The binder covered a mostly β-strand surface of a bacterial DUF1579 domain-containing protein, where tryptophans and other nonpolar side chains lay among polar groups, bordered by loops carrying lysines and a run of alanines. All structures and binding outcomes described here were predicted by computation, and none was measured.

Target sequence: MKRVAAALLLVTGAAHGGPASPAPCAAAEMHQFDFWAGRWQVSSADGRTTLGASEVEAVAGGCALHEHWHGSKGAEGESLNIYDAASGHWHQTWVDNSGALLQLDGGLVGKAMVLENVHGPAAARVTERITWTPLPDGRVNQRWETIPAGKPATISFDGYYRRRAETSGASP

Starting binder, 66 residues: MRLRIEPDLTVDVEVIEETDAVDGEPGAILYAFEADGRRLVGPVPAGSTDEEIAASARRHYRMASR

Structure prediction before any mutation:
Amino acid sequence: MKRVAAALLLVTGAAHGGPASPAPCAAAEMHQFDFWAGRWQVSSADGRTTLGASEVEAVAGGCALHEHWHGSKGAEGESLNIYDAASGHWHQTWVDNSGALLQLDGGLVGKAMVLENVHGPAAARVTERITWTPLPDGRVNQRWETIPAGKPATISFDGYYRRRAETSGASP
Amino acid sequence: MRLRIEPDLTVDVEVIEETDAVDGEPGAILYAFEADGRRLVGPVPAGSTDEEIAASARRHYRMASR
Repeated sequence: MKRVAAALLLVTGAAHGGPASPAPCAAAEMHQFDFWAGRWQVSSADGRTTLGASEVEAVAGGCALHEHWHGSKGAEGESLNIYDAASGHWHQTWVDNSGALLQLDGGLVGKAMVLENVHGPAAARVTERITWTPLPDGRVNQRWETIPAGKPATISFDGYYRRRAETSGASP
Repeated sequence: MRLRIEPDLTVDVEVIEETDAVDGEPGAILYAFEADGRRLVGPVPAGSTDEEIAASARRHYRMASR
């Protein structure tokens, strides 16, 4: 009878008063998009048109942001957002209830997160650029530009995120 | 052309540029349409059918309407 015994090697050393091991994803770059975490009501610039609601949560042990989008016209979408240390870039993958897939890459430009997808043949190359800008009043602007090469950009989405009040007395 | 992009939304889609494939370079169609007071544009490969253009426009419209 042959048995494979798994030897448990117990390494004792964690209690020597040194600093605790850093949490995964403690690097500053991995928190550059944290301004977007929250529960949001999203409207036009003048606040008169409701565009939707969004929940953006830290997931994967704090290494990623998970967006749930609820559009006022029935769009439902989700994204995962992560700083990929191997590439040195932020990445978003978006999926939605139309069956759309959009993958964007980029990083901070000043205070704004700028993510892009470049697609299409060289003769009609198109850049999709989404910019999240934290505003001084605590809102976040999200602007999506569609930029055909050599042609003016068009604005495909321009939403203003306002934080929804948290439930009173709830712990973080 | 008039393309149905939602069950109850039909838009007039304009082809604003069309480039044929040349010497291994793929061609493209750049379309535009108006919806919700906005002009939306996007590319599809040359030779795309009306239904393929409509599917592209529908995805763009839904993402823009988020």

The binder met this surface with its second, third and fourth strands, its helix and nearby loops. Each step altered the template, meaning the best design so far. All changes were made in the binder.

The first step, Glu25Met, was expected to give a weaker binder. Glu25, in a loop, had only grazed the target's Ala122, and with methionine the binder could not be placed with confidence. So slight a contact did little to explain the result.

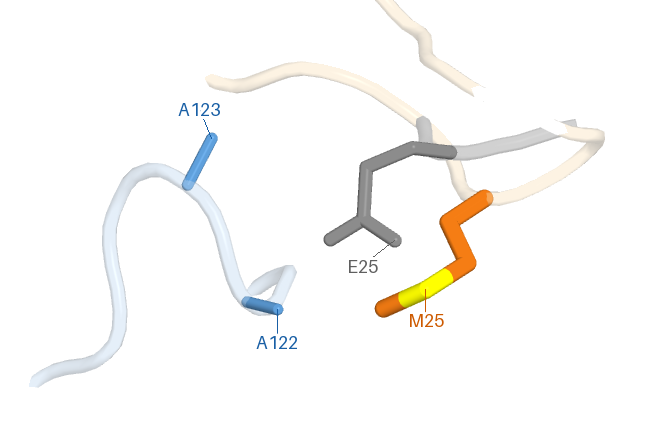
Glu25Met, laid onto the earlier pose, beside the target's Ala122 and Ala123, with the old side chain gray, the new one orange and target residues blue. These views use one predicted model apiece and draw its polar contacts as dashes; a bond that most other predictions lack is treated as absent in the text.

With Leu30Val + Arg59Lys, predicted affinity decreased. Leu30, on the third strand, had rested against the target's Pro148 and Lys151, and Arg59, in the helix, against its Ala100. No reliable pose emerged. Both replacements were shorter, and either may have lost its reach.

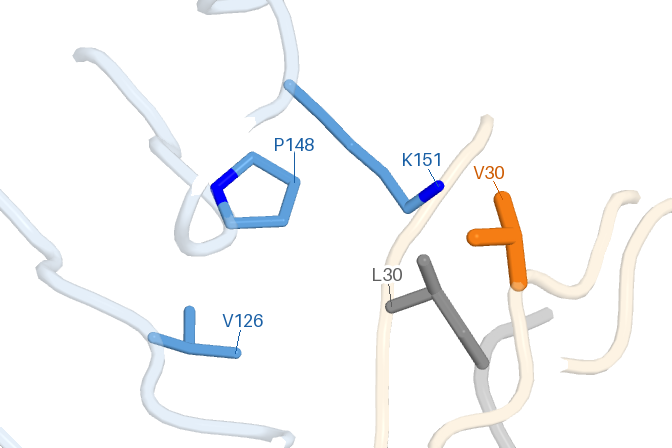
Leu30Val with the target's Val126, Pro148 and Lys151.

Thr19Phe left predicted affinity about the same. On the second strand, threonine had touched the target's Ala123, while the larger ring also covered Ala124, and the binder's Glu25 settled against Ala122. The extra contact brought no clear benefit, and the template was kept.

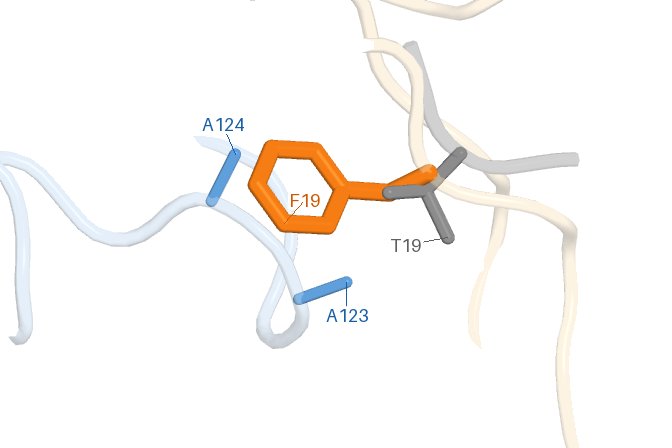
Thr19Phe with the target's Ala123 and Ala124.

Arg38Phe + Val41Asn was expected to be a weaker binder. On the fourth strand, Arg38 had hydrogen-bonded to the backbone of the target's Ser156, and Val41 had lain against its Pro148 and Thr154. The variant had no dependable pose. Phenylalanine cannot form that bond, and asparagine made a nonpolar contact polar, so either could have been responsible.

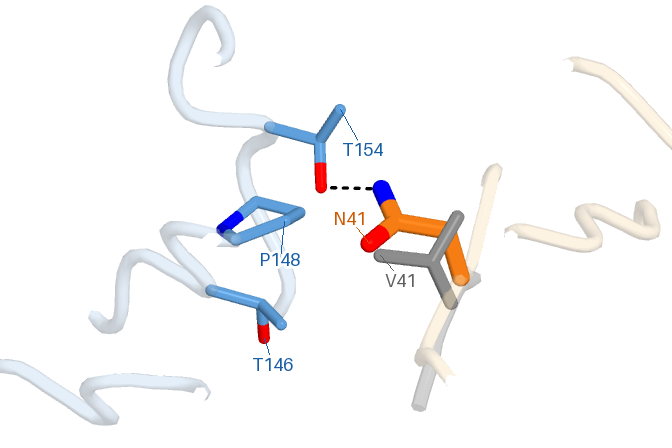
Val41Asn with the target's Thr146, Pro148 and Thr154.

Predicted affinity decreased with Thr19Met. Threonine's contact with the target's Ala123 gave way to an uncertain placement of the whole binder. Since phenylalanine had been tolerated, nonpolar character alone seemed insufficient here.

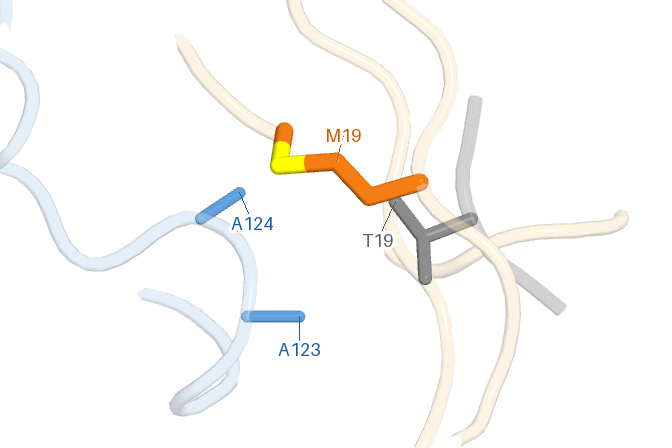
Thr19Met with the target's Ala123 and Ala124.

Pro43Leu produced a large increase in predicted affinity. Like proline, leucine at this fourth-strand position sat against the target's His119 and Val126, but its longer, branched side chain may have filled the space better. The binder's Ile16 also reached Lys151, and its Glu25 hydrogen-bonded to the backbone of Ala122, while its His60 left Thr146. This design became the template.

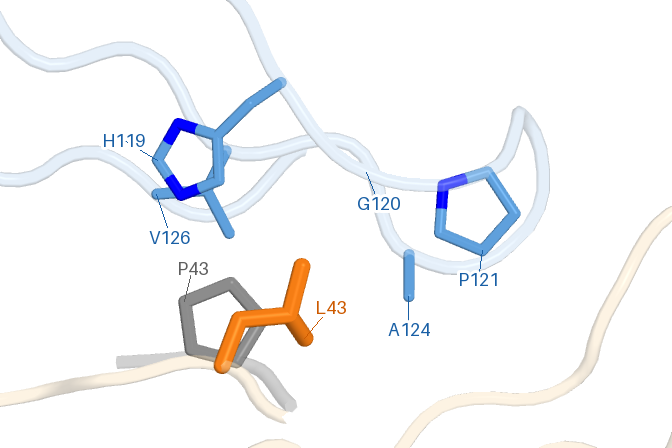
Pro43Leu with the target's His119, Gly120, Pro121, Ala124 and Val126.

Tyr61Glu was expected to make a weaker binder. The helix tyrosine had merely brushed the target's Lys73, and glutamate found no lasting partner despite its opposite charge. The binder's His60 also lost Trp144 and its hydrogen bond to Ser156, and its Met63 lost Leu102, suggesting that the helix sat less snugly.

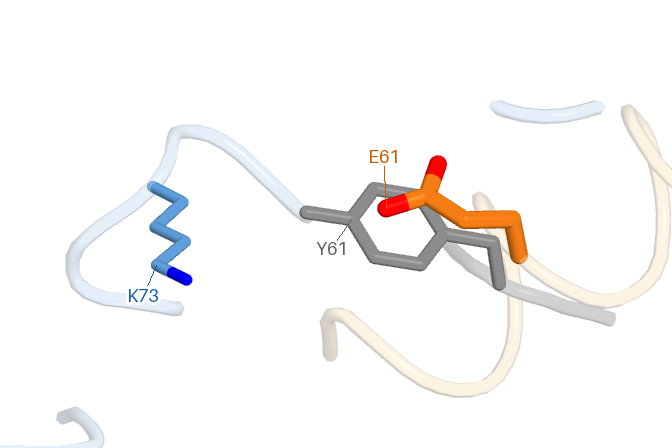
Tyr61Glu with the target's Lys73.

For Glu25Asp + Leu40His, predicted affinity decreased. Aspartate kept the hydrogen bond to the backbone of the target's Ala122 but no longer nestled against that residue. On the fourth strand, Leu40 had leaned on the target's Ser156, whereas histidine made no consistent contact. Either loss of packing could have mattered.

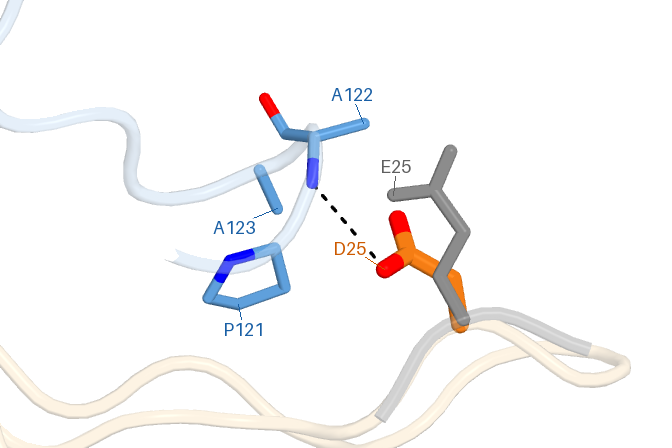
Glu25Asp with the target's Pro121, Ala122 and Ala123.

Leu43Pro + His60Lys was expected to be a much weaker binder. Leu43 had contacted the target's His119 and Val126, while His60 had lain on Trp144 and hydrogen-bonded to Ser156. The variant could not be positioned reliably. Restoring proline undid the earlier gain, but the starting design had held a pose with it, so a flexible, charged lysine beside Trp144 probably did further harm.

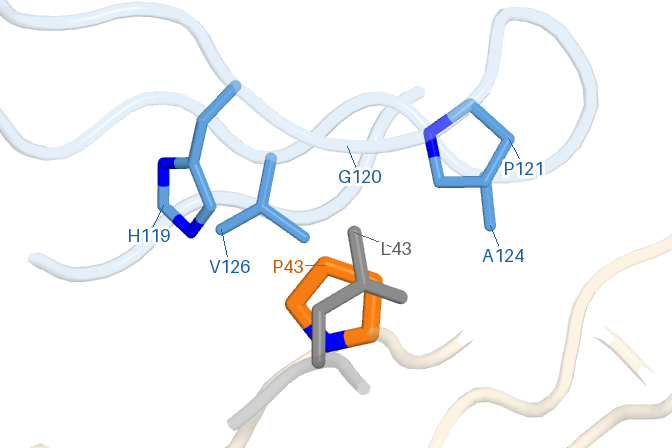
Leu43Pro with the target's His119, Gly120, Pro121, Ala124 and Val126.

Arg38Pro decreased predicted affinity. Proline touched the target's Ile155 but gave up arginine's hydrogen bond to the Ser156 backbone, and the binder's His60 lost its hold on Trp144 and Ser156. Proline has no hydrogen-bond donor and fits poorly in most strands, and both properties may have counted.

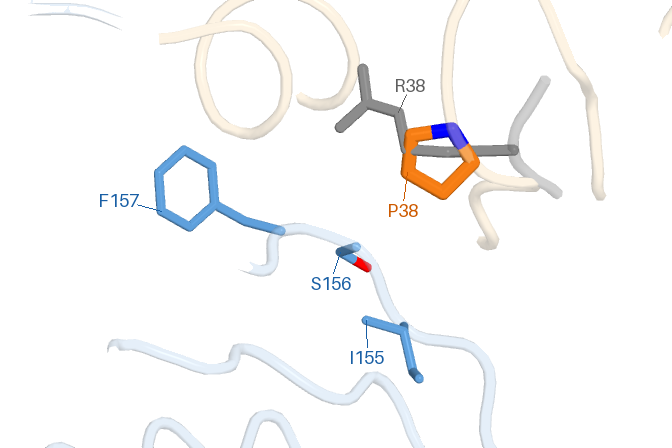
Arg38Pro with the target's Ile155, Ser156 and Phe157.

Thr19Phe, now made alongside Leu43, was expected to give a stronger binder. The ring again extended the contact from the target's Ala123 to Ala124. The gain came even though the binder's Glu17 lost its packing on Lys151, Glu25 its bond to Ala122, and Leu43 its contact with His119. Positions 19 and 43 faced the same stretch of target, so leucine may have seated the binder where the ring could help. Phe19 joined the template.

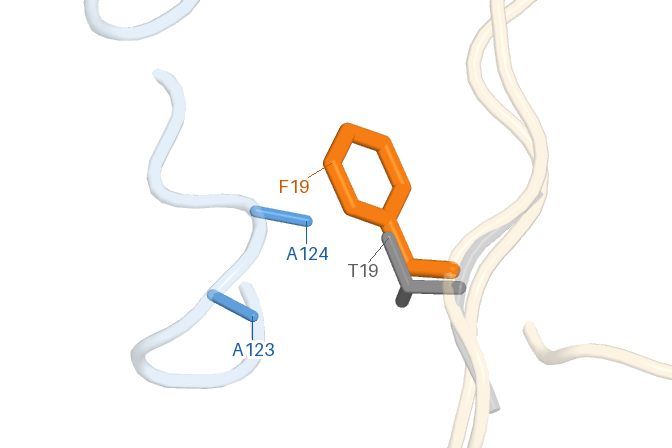
Thr19Phe with the target's Ala123 and Ala124.

Predicted affinity decreased sharply with Phe19Leu. Leucine still touched the target's Ala123 and Ala124, while the binder's Met63 traded Ala100 for Trp94. These contacts did not account for so large a drop, though a flat ring may cover the small alanines better than an aliphatic chain, which would also fit the methionine result.

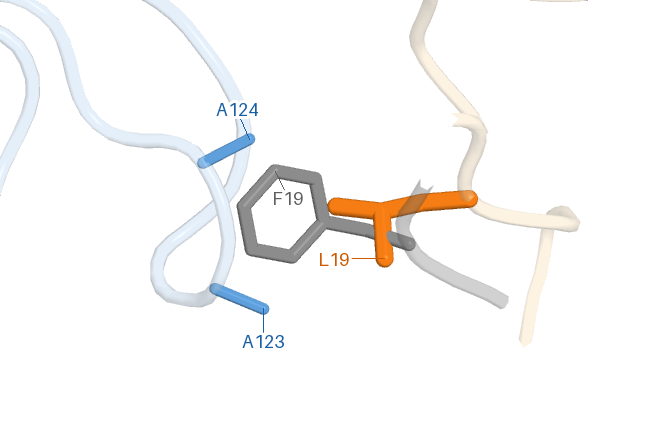
Phe19Leu with the target's Ala123 and Ala124.

Phe19Trp + Asp36Glu was expected to be a weaker binder. Tryptophan kept the contacts with the target's Ala123 and Ala124, and glutamate, in a binder loop, kept the salt bridge to its Lys73. However, the binder's Val41 lost Thr154. Either larger side chain might have nudged the binder out of place.

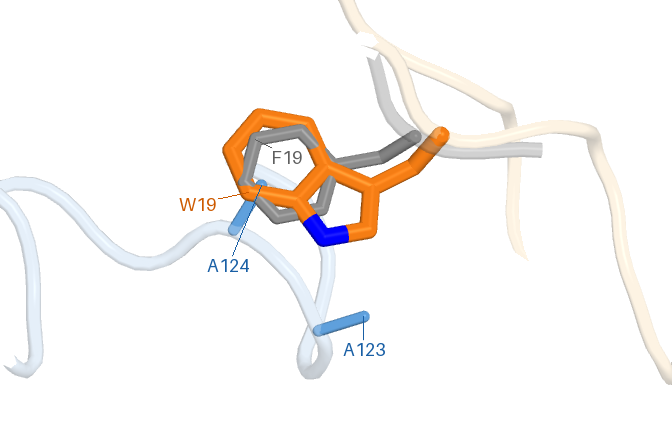
Phe19Trp with the target's Ala123 and Ala124.

Arg62Gly made little difference to predicted affinity. The helix arginine had rested on the target's Ser98, whereas glycine only skimmed Ala75 and Asp96, and the binder's Glu25 regained its bond to Ala122. The arginine's contact appeared dispensable, but the template stayed as it was.

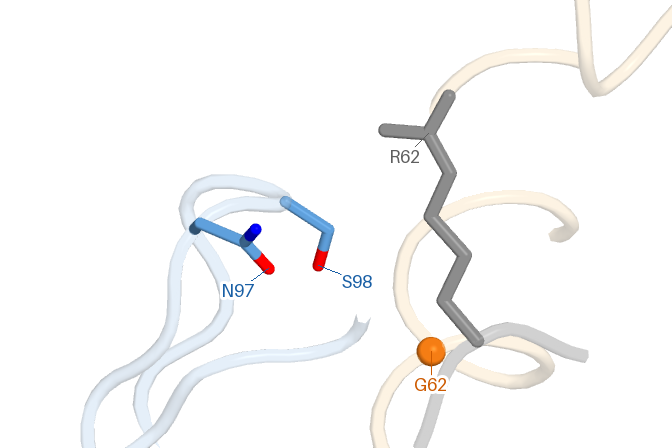
Arg62Gly with the target's Asn97 and Ser98.

With Leu30Ile + Arg66Phe, predicted affinity decreased. Isoleucine kept the target's Pro148 but lost Lys151. The binder's terminal Arg66 had formed a salt bridge with the target's Glu67 and a backbone hydrogen bond to Trp69, while lying against Trp69, Trp94 and Phe157. Phenylalanine touched Leu51, Trp69 and Phe157 and made backbone bonds to Gly74 and Ala75, and the binder's Leu43 gained Gly120. These additions apparently did not make up for the losses, which included the salt bridge, though neither change was tested alone.

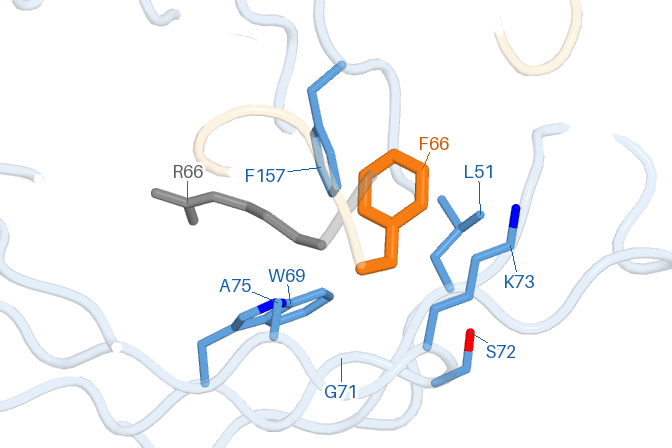
Arg66Phe with the target's Leu51, Trp69, Gly71, Ser72, Lys73, Ala75 and Phe157.

His60Phe + Tyr61Glu was expected to be a stronger binder. In this template, His60 had only lightly met the target's Glu128 and Trp144, whereas phenylalanine packed against Trp144 and Ser156. Glu61 gave up tyrosine's hydrogen bond to Lys73 and found no stable replacement. The binder's Ala64 gained Trp144 and Glu25 bonded to Ala122, while Val41 lost Thr146 and Met63 lost Ala100. A nonpolar ring beside tryptophan was a plausible source of the gain, given the earlier result for Tyr61Glu, but Phe60 was never tested alone. Both changes entered the template.

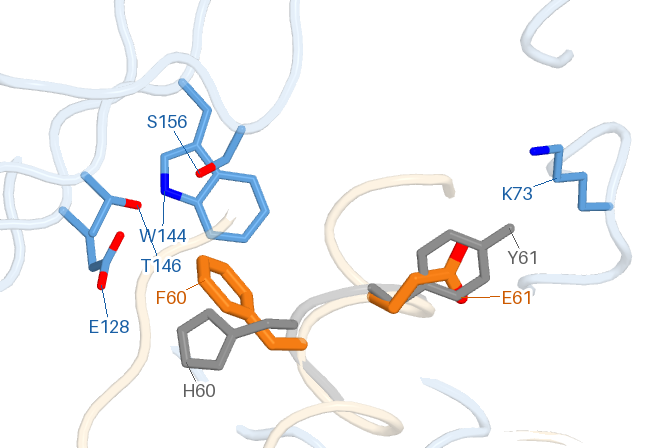
His60Phe + Tyr61Glu with the target's Lys73, Glu128, Trp144, Thr146 and Ser156.

Glu25Asp + Leu30His brought a large decrease in predicted affinity. Glu25 had bonded to the backbone of the target's Ala122, Leu30 had covered its Pro148 and Lys151, and the variant had no trustworthy pose. Aspartate had preserved that bond before, which cast some suspicion on the polar histidine without settling the matter.

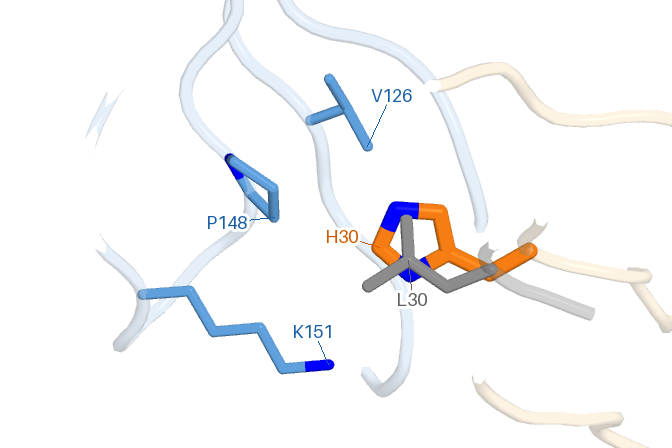
Leu30His with the target's Val126, Pro148 and Lys151.

The best design overall carried Thr19Phe + Pro43Leu + His60Phe + Tyr61Glu. It was expected to be a much stronger binder than the starting design, and its interface was predicted with confidence.

Final binder: MRLRIEPDLTVDVEVIEEFDAVDGEPGAILYAFEADGRRLVGLVPAGSTDEEIAASARRFERMASR

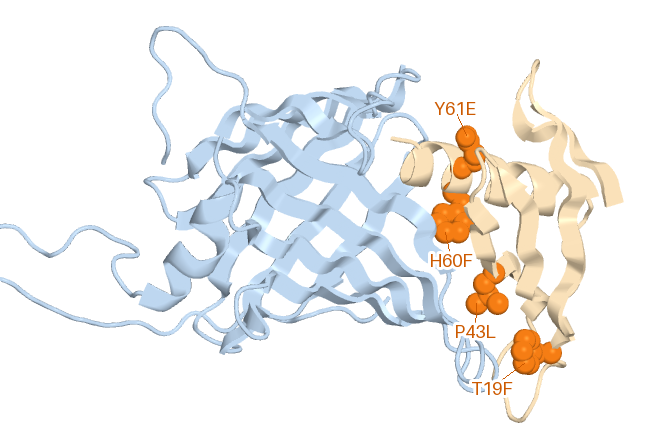
The final complex, with the target pale blue, the binder pale orange and side chains that differ from the start as orange spheres.

The predictions favored nonpolar side chains of particular shapes on the binder: leucine at 43 against the target's His119 and Val126 and, with that in place, phenylalanine at 19 over Ala123 and Ala124. In the helix they favored Phe60, tested only with Glu61, which joined Met63 and Ala64 around the target's Trp144. The binder's Leu30, Leu40 and Val41 supplied further packing on the target's strands.

The favored designs also kept their polar anchors: the binder's Arg38 to the target's Ser156 backbone, Glu25 to the Ala122 backbone, and salt bridges from Glu17 to Lys151, Asp36 to Lys73 and Arg66 to Glu67. Arg62 seemed to matter little. The predictions argued against methionine or leucine at 19, methionine at 25, proline at 38 or 43, lysine at 60, and Glu61 alongside His60. Replacing Leu30, Leu40, Val41 or Arg66 was also disfavored, though the evidence there came only from paired changes.